The starting design was an antibody Fv modelled against a DUF4174 domain-containing protein from Polaribacter. Residues are numbered sequentially along each chain, not by an antibody scheme.

Target: MVFIGQNIEKHQWKHRVLLIFTDDKNADDFKDQIKVLSKEKEGLVERKLGVYQFTKNDFRVDFNEVWTSSNSLHRKYVNINDSFKVLLLGLDGGVKLEQNKVLSLEKLFTIIDGMPMRRSELKRKN

Starting design: VH: QVQLQESGPGLVKPSQTLSLTCSFSGFSLSDESRAVGWIRQPSGKGLEWLAHIDYRDDKYYNPSLKSRLTISKDTSKNQVSLKITSVTAADTAVYFCARLRKAGYGIDSWGQGTLVTVSS VL: DIQMTQSTSSLSASVGDRVTITCRASQSIKYALNWYQQKPGKAVKLLIYWADALQSGVPSRFSGSGSGTDYTLTISSLQQEDFATYFCQQGESLPITFGQGTKLEIK

A model of the two together, with the target as the first chain:
Amino acid sequence: MVFIGQNIEKHQWKHRVLLIFTDDKNADDFKDQIKVLSKEKEGLVERKLGVYQFTKNDFRVDFNEVWTSSNSLHRKYVNINDSFKVLLLGLDGGVKLEQNKVLSLEKLFTIIDGMPMRRSELKRKN
Amino acid sequence: QVQLQESGPGLVKPSQTLSLTCSFSGFSLSDESRAVGWIRQPSGKGLEWLAHIDYRDDKYYNPSLKSRLTISKDTSKNQVSLKITSVTAADTAVYFCARLRKAGYGIDSWGQGTLVTVSS
Amino acid sequence: DIQMTQSTSSLSASVGDRVTITCRASQSIKYALNWYQQKPGKAVKLLIYWADALQSGVPSRFSGSGSGTDYTLTISSLQQEDFATYFCQQGESLPITFGQGTKLEIK
């Protein structure tokens, strides 16, 4: 999808982005990752975090049931030996975290809440 | 691609001011997610953070040396400089320029370091 | 200030061994723990950030774990090039502080 490869860069300064890559939609680590995120959807929204899920052949946005065909972004970020990968992009579009393990909600929110622009957002709420 | 290189005097006499310059390439000081700073390591000892400066010109100093440290940047030249006043033998160390992530303070690029000796 | 303690200053091991280096913070650092490798004459290298995320270009035999105050670096199968000094560092609060280092020596 053209939006995923190019439009992430055009939407910088609006949203943080979590990219989740799996070889298999039925893999335990992928299912666990989605389960973790699904429990705190409001927390993701408050942090302006979009979630994108990819296989080699398709992707979906947030927790939509429908997968859309695309193969370009998976090839960009995933090595042949990686069965699972998570990337966190900040508002500037830069990669803030890359790991091949399930990212806990506590770790995710700790990282986001320590970002300069997030700290500014929290100050304005007070 | 990211490179940082320290430039310093090598030898400084006690009570003088130590001046260090870091020249870097492969990134910009306009990046809000990064900062550039200085770490030192005396011979056979641990690492000590000294100071860093970010894209907004916000400056952060180690409280133990704060009164003696001045950090500054020249964004157009991709340079960051550190001055340490009133040096003593305790300031003898290898000085590293470092690129820090602002969240979590991971130091993802280090210079090779430059030895500064404070001796009469 | 948050003190970082590496209780082992020197550790001997053989090629092929699994090696674990520990680091303790004097208070919770909420995953803001980084690991570095230092070899004489070479630039210091970031290995692990955010407790367990592997830095790009670092071999997969390196891994990190921990939360709160207790963190570990593991080398799953030690290689000849892994003999070095390893430092932990907290990034939760200023001043940034480092552990004293653990020197890994070949047996």

The heavy chain lay mainly against target loops. In its CDR-H1, E32 rested on target W13 and M117, and S33 hydrogen-bonded to target D92 and K96, while CDR-H3 covered target M115 and P116. The light chain spanned a strand and a helix, with its Y31, Y49, W50 and D52 gathered around target L97 and K107. All structures and outcomes here reflect a computational model's picture of the interface, and none was measured in a laboratory.

## Trial 1: Heavy-chain E32R + S33Y and light-chain Y31L

Heavy-chain E32R + S33Y with light-chain Y31L came out ahead of the start in the prediction and became the reference, the design on which further mutations were built and judged. Heavy-chain R32 kept the contacts with target W13 and M117. Heavy-chain Y33 traded serine's hydrogen bonds for one to the backbone of target L91 and spread against target D92, K96, M115 and P116. Light-chain L31 lost target E106 but kept K107, and light-chain W50 reached target T110. Broader packing may have outweighed the lost hydrogen bonds, but no single mutation could be credited.

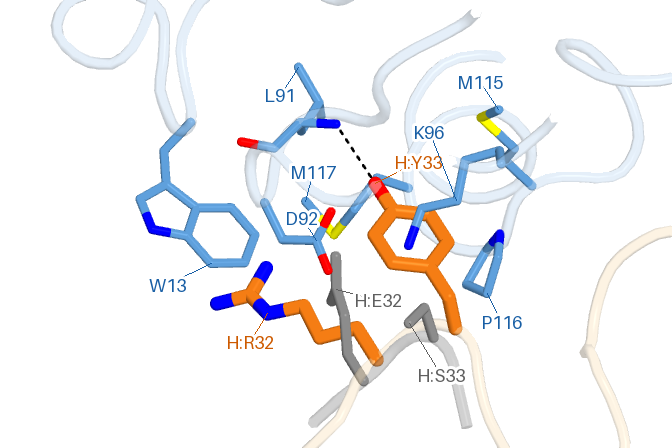
Heavy-chain S33Y + E32R, with old side chains in gray, new ones in orange, and target residues including W13, L91, D92 and M117 in blue. Dashes in these pictures mark polar contacts in a single prediction; the text follows the consensus of the predictions, so the two can differ.

## Trial 2: Heavy-chain R32F

Heavy-chain R32F sent computed binding sharply down. Arginine had lain against target W13 and M117, but with phenylalanine the antibody could not be placed reliably. Since glutamate and arginine had both fitted here, the position may suit a flexible, polar side chain of either charge better than a rigid ring.

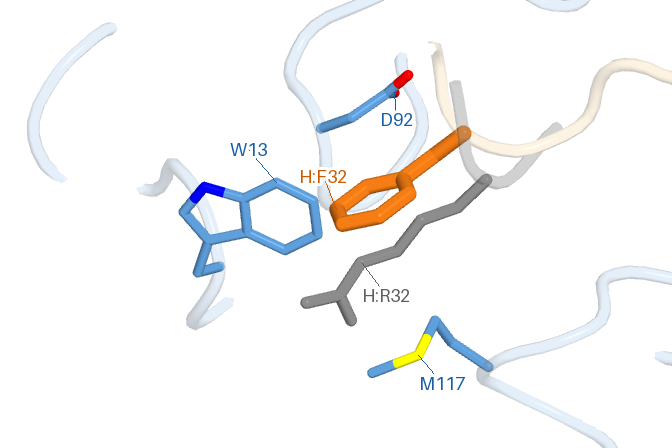
Heavy-chain R32F beside target W13, D92 and M117.

## Trial 3: Light-chain K30E + D52P

Light-chain K30E + D52P made a far poorer predicted binder, with no dependable binding orientation. Light-chain K30 had only grazed target T110, whereas light-chain D52 had formed a salt bridge with target K107. Proline removes that charge and constrains the backbone, making it the likelier cause, although the mutations were not separated.

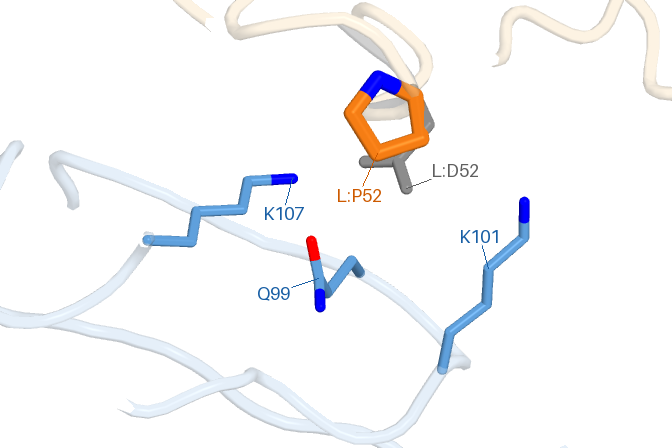
Light-chain D52P, laid onto the reference pose, near target Q99, K101 and K107.

## Trial 4: Heavy-chain Y33I + A103E

Heavy-chain Y33I + A103E left computed binding about level, so the reference stayed. Heavy-chain E103 kept alanine's contact with target M115, reached P116 and formed a salt bridge with target K96. Heavy-chain I33 touched only target D92 and G94, giving up tyrosine's hydrogen bond and wider packing. Elsewhere, light-chain D52 paired with target K101, while heavy-chain K102 left target P116 and light-chain W50 left target T110. Gains and losses plausibly cancelled.

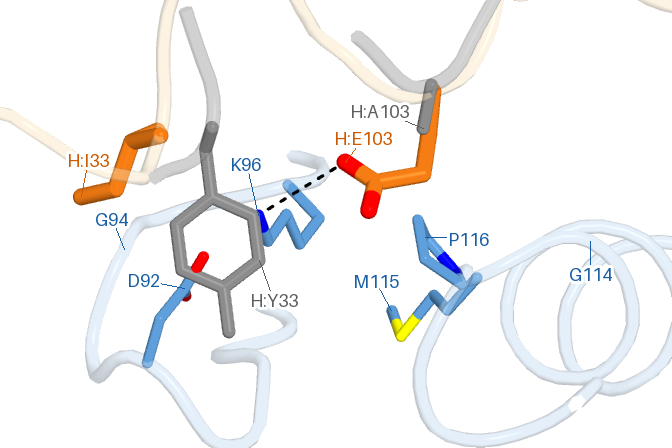
Heavy-chain Y33I + A103E near target D92, G94, K96 and M115, with the reference laid onto the new pose.

## Trial 5: Heavy-chain D31R

Heavy-chain D31R was computed to be highly unfavorable. The aspartate had sat near target D92, so reversing its charge might have turned repulsion into attraction. Instead, no convincing complex emerged. The contacts did not explain this, a reminder that nearby like charges do not always mark a place for improvement.

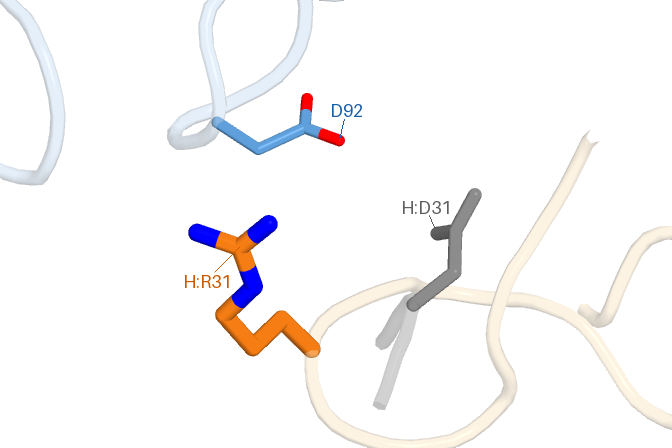
Heavy-chain D31R, laid onto the reference pose, beside target D92.

## Trial 6: Light-chain Y49D

With light-chain Y49D, the design fell far behind in the prediction. This framework tyrosine had covered target L97 and hydrogen-bonded to the backbone of target E98. Aspartate is short and charged, a poor partner for leucine, and may also have been repelled by E98. Those mismatches could explain why the model found no clear placement.

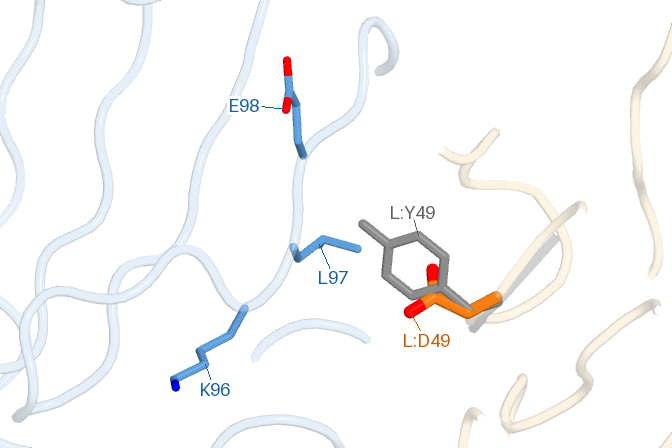
Light-chain Y49D beside target K96, L97 and E98.

## Trial 7: Heavy-chain R101Q and light-chain A53W

Combining heavy-chain R101Q with light-chain A53W was expected to hurt greatly, and the bound arrangement became uncertain. Heavy-chain R101 had only brushed target K96, and light-chain A53 had skimmed target L97, E98, Q99 and K107. Tryptophan may have been too large for that space, though the lost arginine could also have supported the shape of CDR-H3.

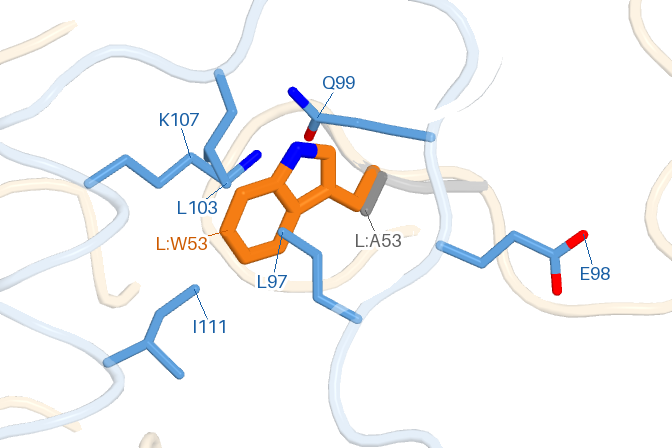
Light-chain A53W, laid onto the reference pose, among target L97, E98, Q99 and K107.

## Trial 8: Heavy-chain A103E and light-chain L31F

Heavy-chain A103E with light-chain L31F gave a better predicted binder, which became the reference. Light-chain F31 kept target K107 and regained the packing against target E106 that the original tyrosine had made. Heavy-chain E103 touched only target M115, as alanine had, and light-chain D52 gained a salt bridge with target K101. A ring can lie along the carbon stems of glutamate and lysine, which may have helped, but its share could not be separated from that of A103E.

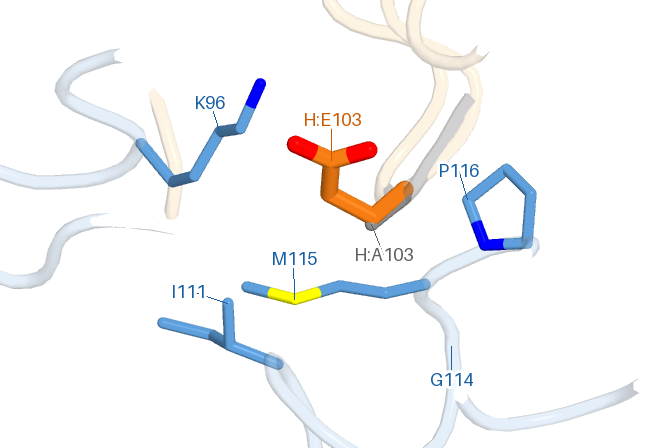
Heavy-chain A103E near target K96, M115 and P116.

## Trial 9: Heavy-chain Y33D and light-chain F31P

Computed binding went down steeply with heavy-chain Y33D and light-chain F31P, leaving no trustworthy structure. The pair removed the ring against target D92, K96, M115 and P116 and the ring against target E106 and K107. A negative charge beside target D92 or a proline distorting CDR-L1 could have added to the damage.

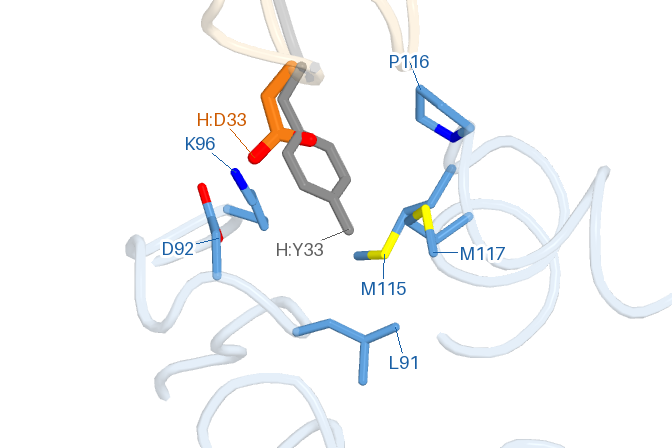
Heavy-chain Y33D, laid onto the reference pose, near target D92, K96, M115 and P116.

## Trial 10: Light-chain D52W

Light-chain D52W came out far behind in the prediction. Aspartate had bridged target K101 and K107, and with a bulky, neutral tryptophan in its place the antibody had no settled position. This single mutation suggested that a small acidic residue mattered between the lysines, in agreement with trial 3.

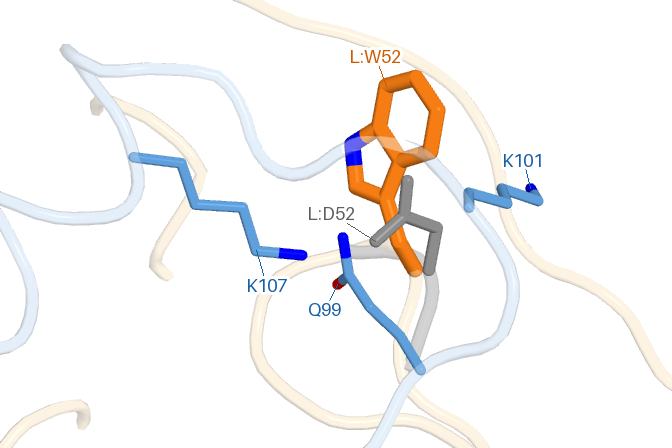
Light-chain D52W, laid onto the reference pose, near target Q99, K101 and K107.

## Trial 11: Light-chain F31T + Y49L + W50Y

Light-chain F31T + Y49L + W50Y was computed to be strongly unfavorable and could not be positioned with confidence. Light-chain W50 had lain across target L97, K107, T110 and I111, flanked by light-chain F31 on the helix and Y49 on the strand. Each replacement was smaller, and leucine lacked tyrosine's hydrogen-bonding hydroxyl. Shrinking this aromatic surface probably cost too much packing, though individual effects remained unknown.

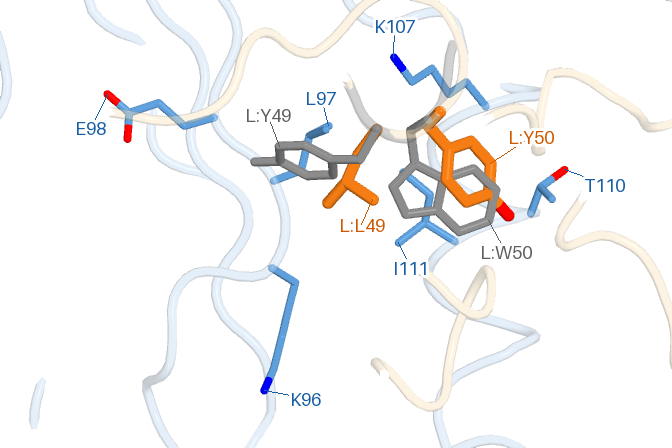
Light-chain W50Y + Y49L, laid onto the reference pose, near target L97, E98, K107 and I111.

## Trial 12: Heavy-chain Y33S

Heavy-chain Y33S, a return to the starting residue, made computed binding go up and gave the new reference. Serine surrendered tyrosine's packing against target D92, K96, M115 and P116 and scarcely reached K96, while heavy-chain K102 left target P116. However, heavy-chain E103 now formed a salt bridge with target K96, and light-chain F31 reached target T110. Heavy-chain D31 and R34 also no longer sat near the like charges of target D92 and K96, respectively. The smaller residue apparently let the interface settle with better charge pairing, so tyrosine's presence in the trial 1 gain had been no proof of its value.

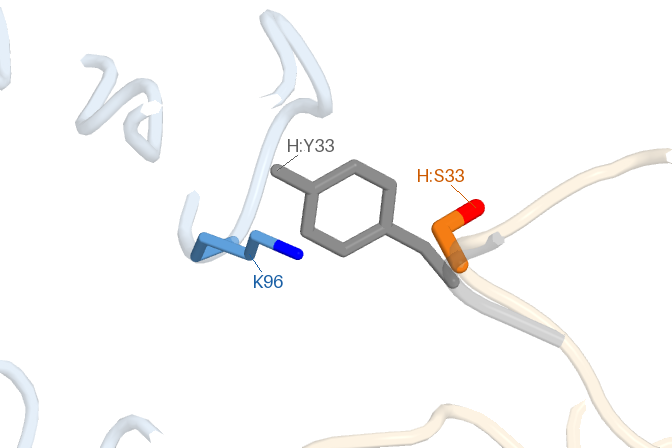
Heavy-chain Y33S beside target K96, with the previous reference laid onto the new pose.

## Trial 13: Light-chain Y49V + A53G

Light-chain Y49V + A53G produced a much poorer predicted binder whose placement was unresolved. Valine is hydrophobic, but it lacks the reach and hydroxyl with which tyrosine had engaged target L97 and E98. Glycine removed little direct contact, although it may have loosened CDR-L2.

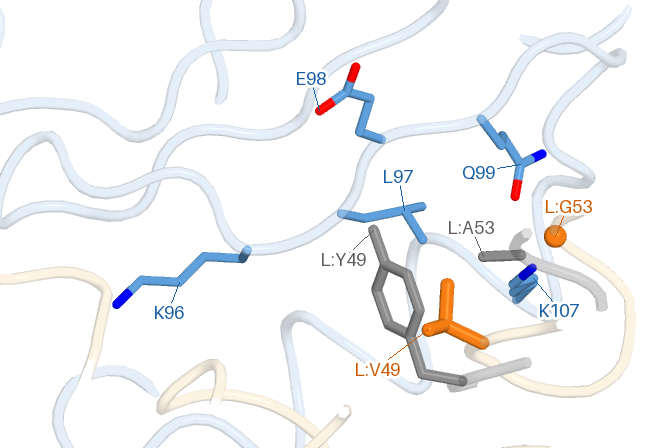
Light-chain Y49V + A53G near target L97, E98, Q99 and K107.

## Trial 14: Light-chain F31V + Y49R

Light-chain F31V + Y49R was expected to hurt severely and yielded no reliable complex. Valine offered less surface to target E106, K107 and T110 than phenylalanine had. Arginine might have paired with target E98, but tyrosine had bonded to that residue's backbone and covered target L97, roles that an opposite charge would not necessarily fill.

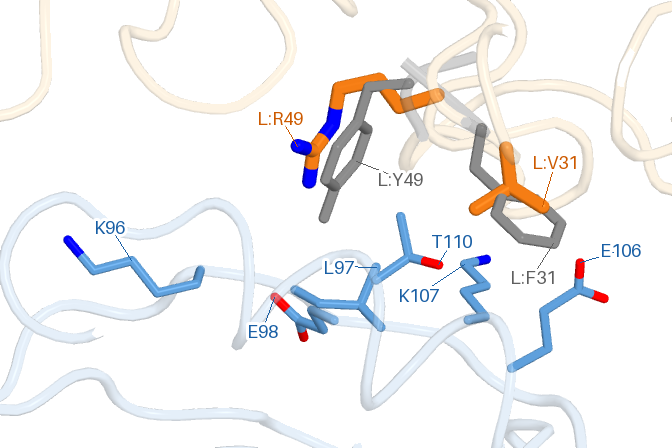
Light-chain Y49R + F31V near target L97, E98, E106, K107 and T110.

## Trial 15: Light-chain D52Y + A53Q

With light-chain D52Y + A53Q, computed binding went far down and no orientation was well supported. Tyrosine could not replace aspartate's salt bridges with target K101 and K107, and glutamine may have crowded the target strand from L97 to Q99. The result matched the other losses of light-chain D52.

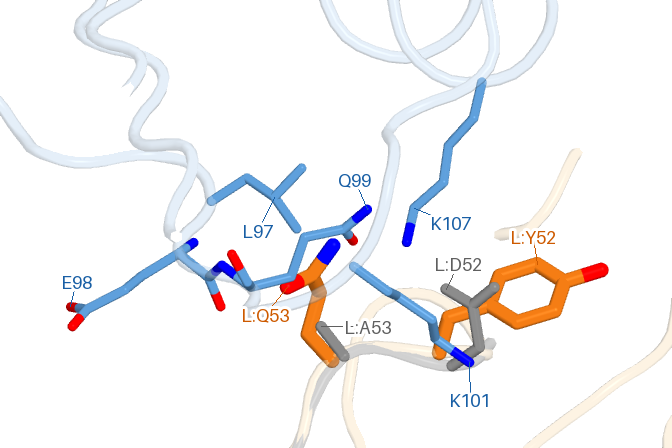
Light-chain D52Y + A53Q, laid onto the reference pose, near target L97, Q99, K101 and K107.

## The final design and what the target favors

The trial 12 design was the best overall. It carried heavy-chain E32R + A103E and light-chain Y31F and came out far ahead of the start in the prediction, with moderate confidence in its modelled interface.

Final design: VH: QVQLQESGPGLVKPSQTLSLTCSFSGFSLSDRSRAVGWIRQPSGKGLEWLAHIDYRDDKYYNPSLKSRLTISKDTSKNQVSLKITSVTAADTAVYFCARLRKEGYGIDSWGQGTLVTVSS VL: DIQMTQSTSSLSASVGDRVTITCRASQSIKFALNWYQQKPGKAVKLLIYWADALQSGVPSRFSGSGSGTDYTLTISSLQQEDFATYFCQQGESLPITFGQGTKLEIK

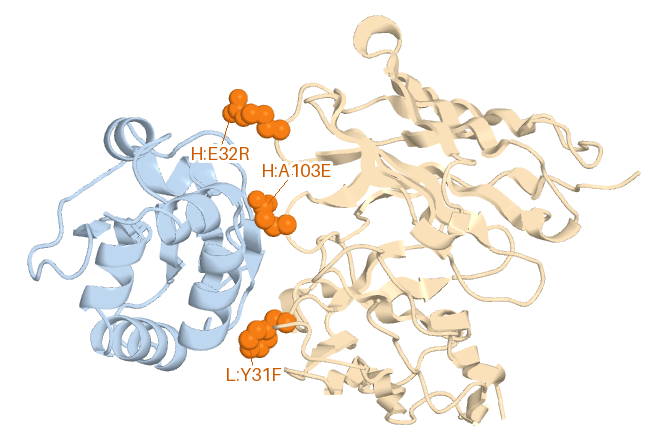
The whole final complex, with the target in pale blue, the binder in pale orange and side chains that differ from the start as orange spheres.

The predictions favored an aromatic light-chain surface over the target's strand and helix. Light-chain Y49 engaged target L97 and the E98 backbone, light-chain W50 covered target L97 and I111, and light-chain F31 lay along target E106, K107 and T110. Beside them, acidic light-chain D52 paired with target K101 and K107. The evidence was firmest for Y49 and D52, which were each mutated alone.

On the heavy chain, the predictions favored a long, polar R32 against target W13, and an acidic E103 at target K96 and M115 together with a small serine at position 33. In that arrangement heavy-chain K102 paired with target D92, though it also lay near the like charge of target K96.

They argued against phenylalanine at heavy-chain 32, arginine at heavy-chain 31, and replacing light-chain Y49 or D52. On the weaker evidence of combined mutations, they also disfavored shrinking the light-chain aromatic cluster, putting proline in its contact loops, or changing the small light-chain A53.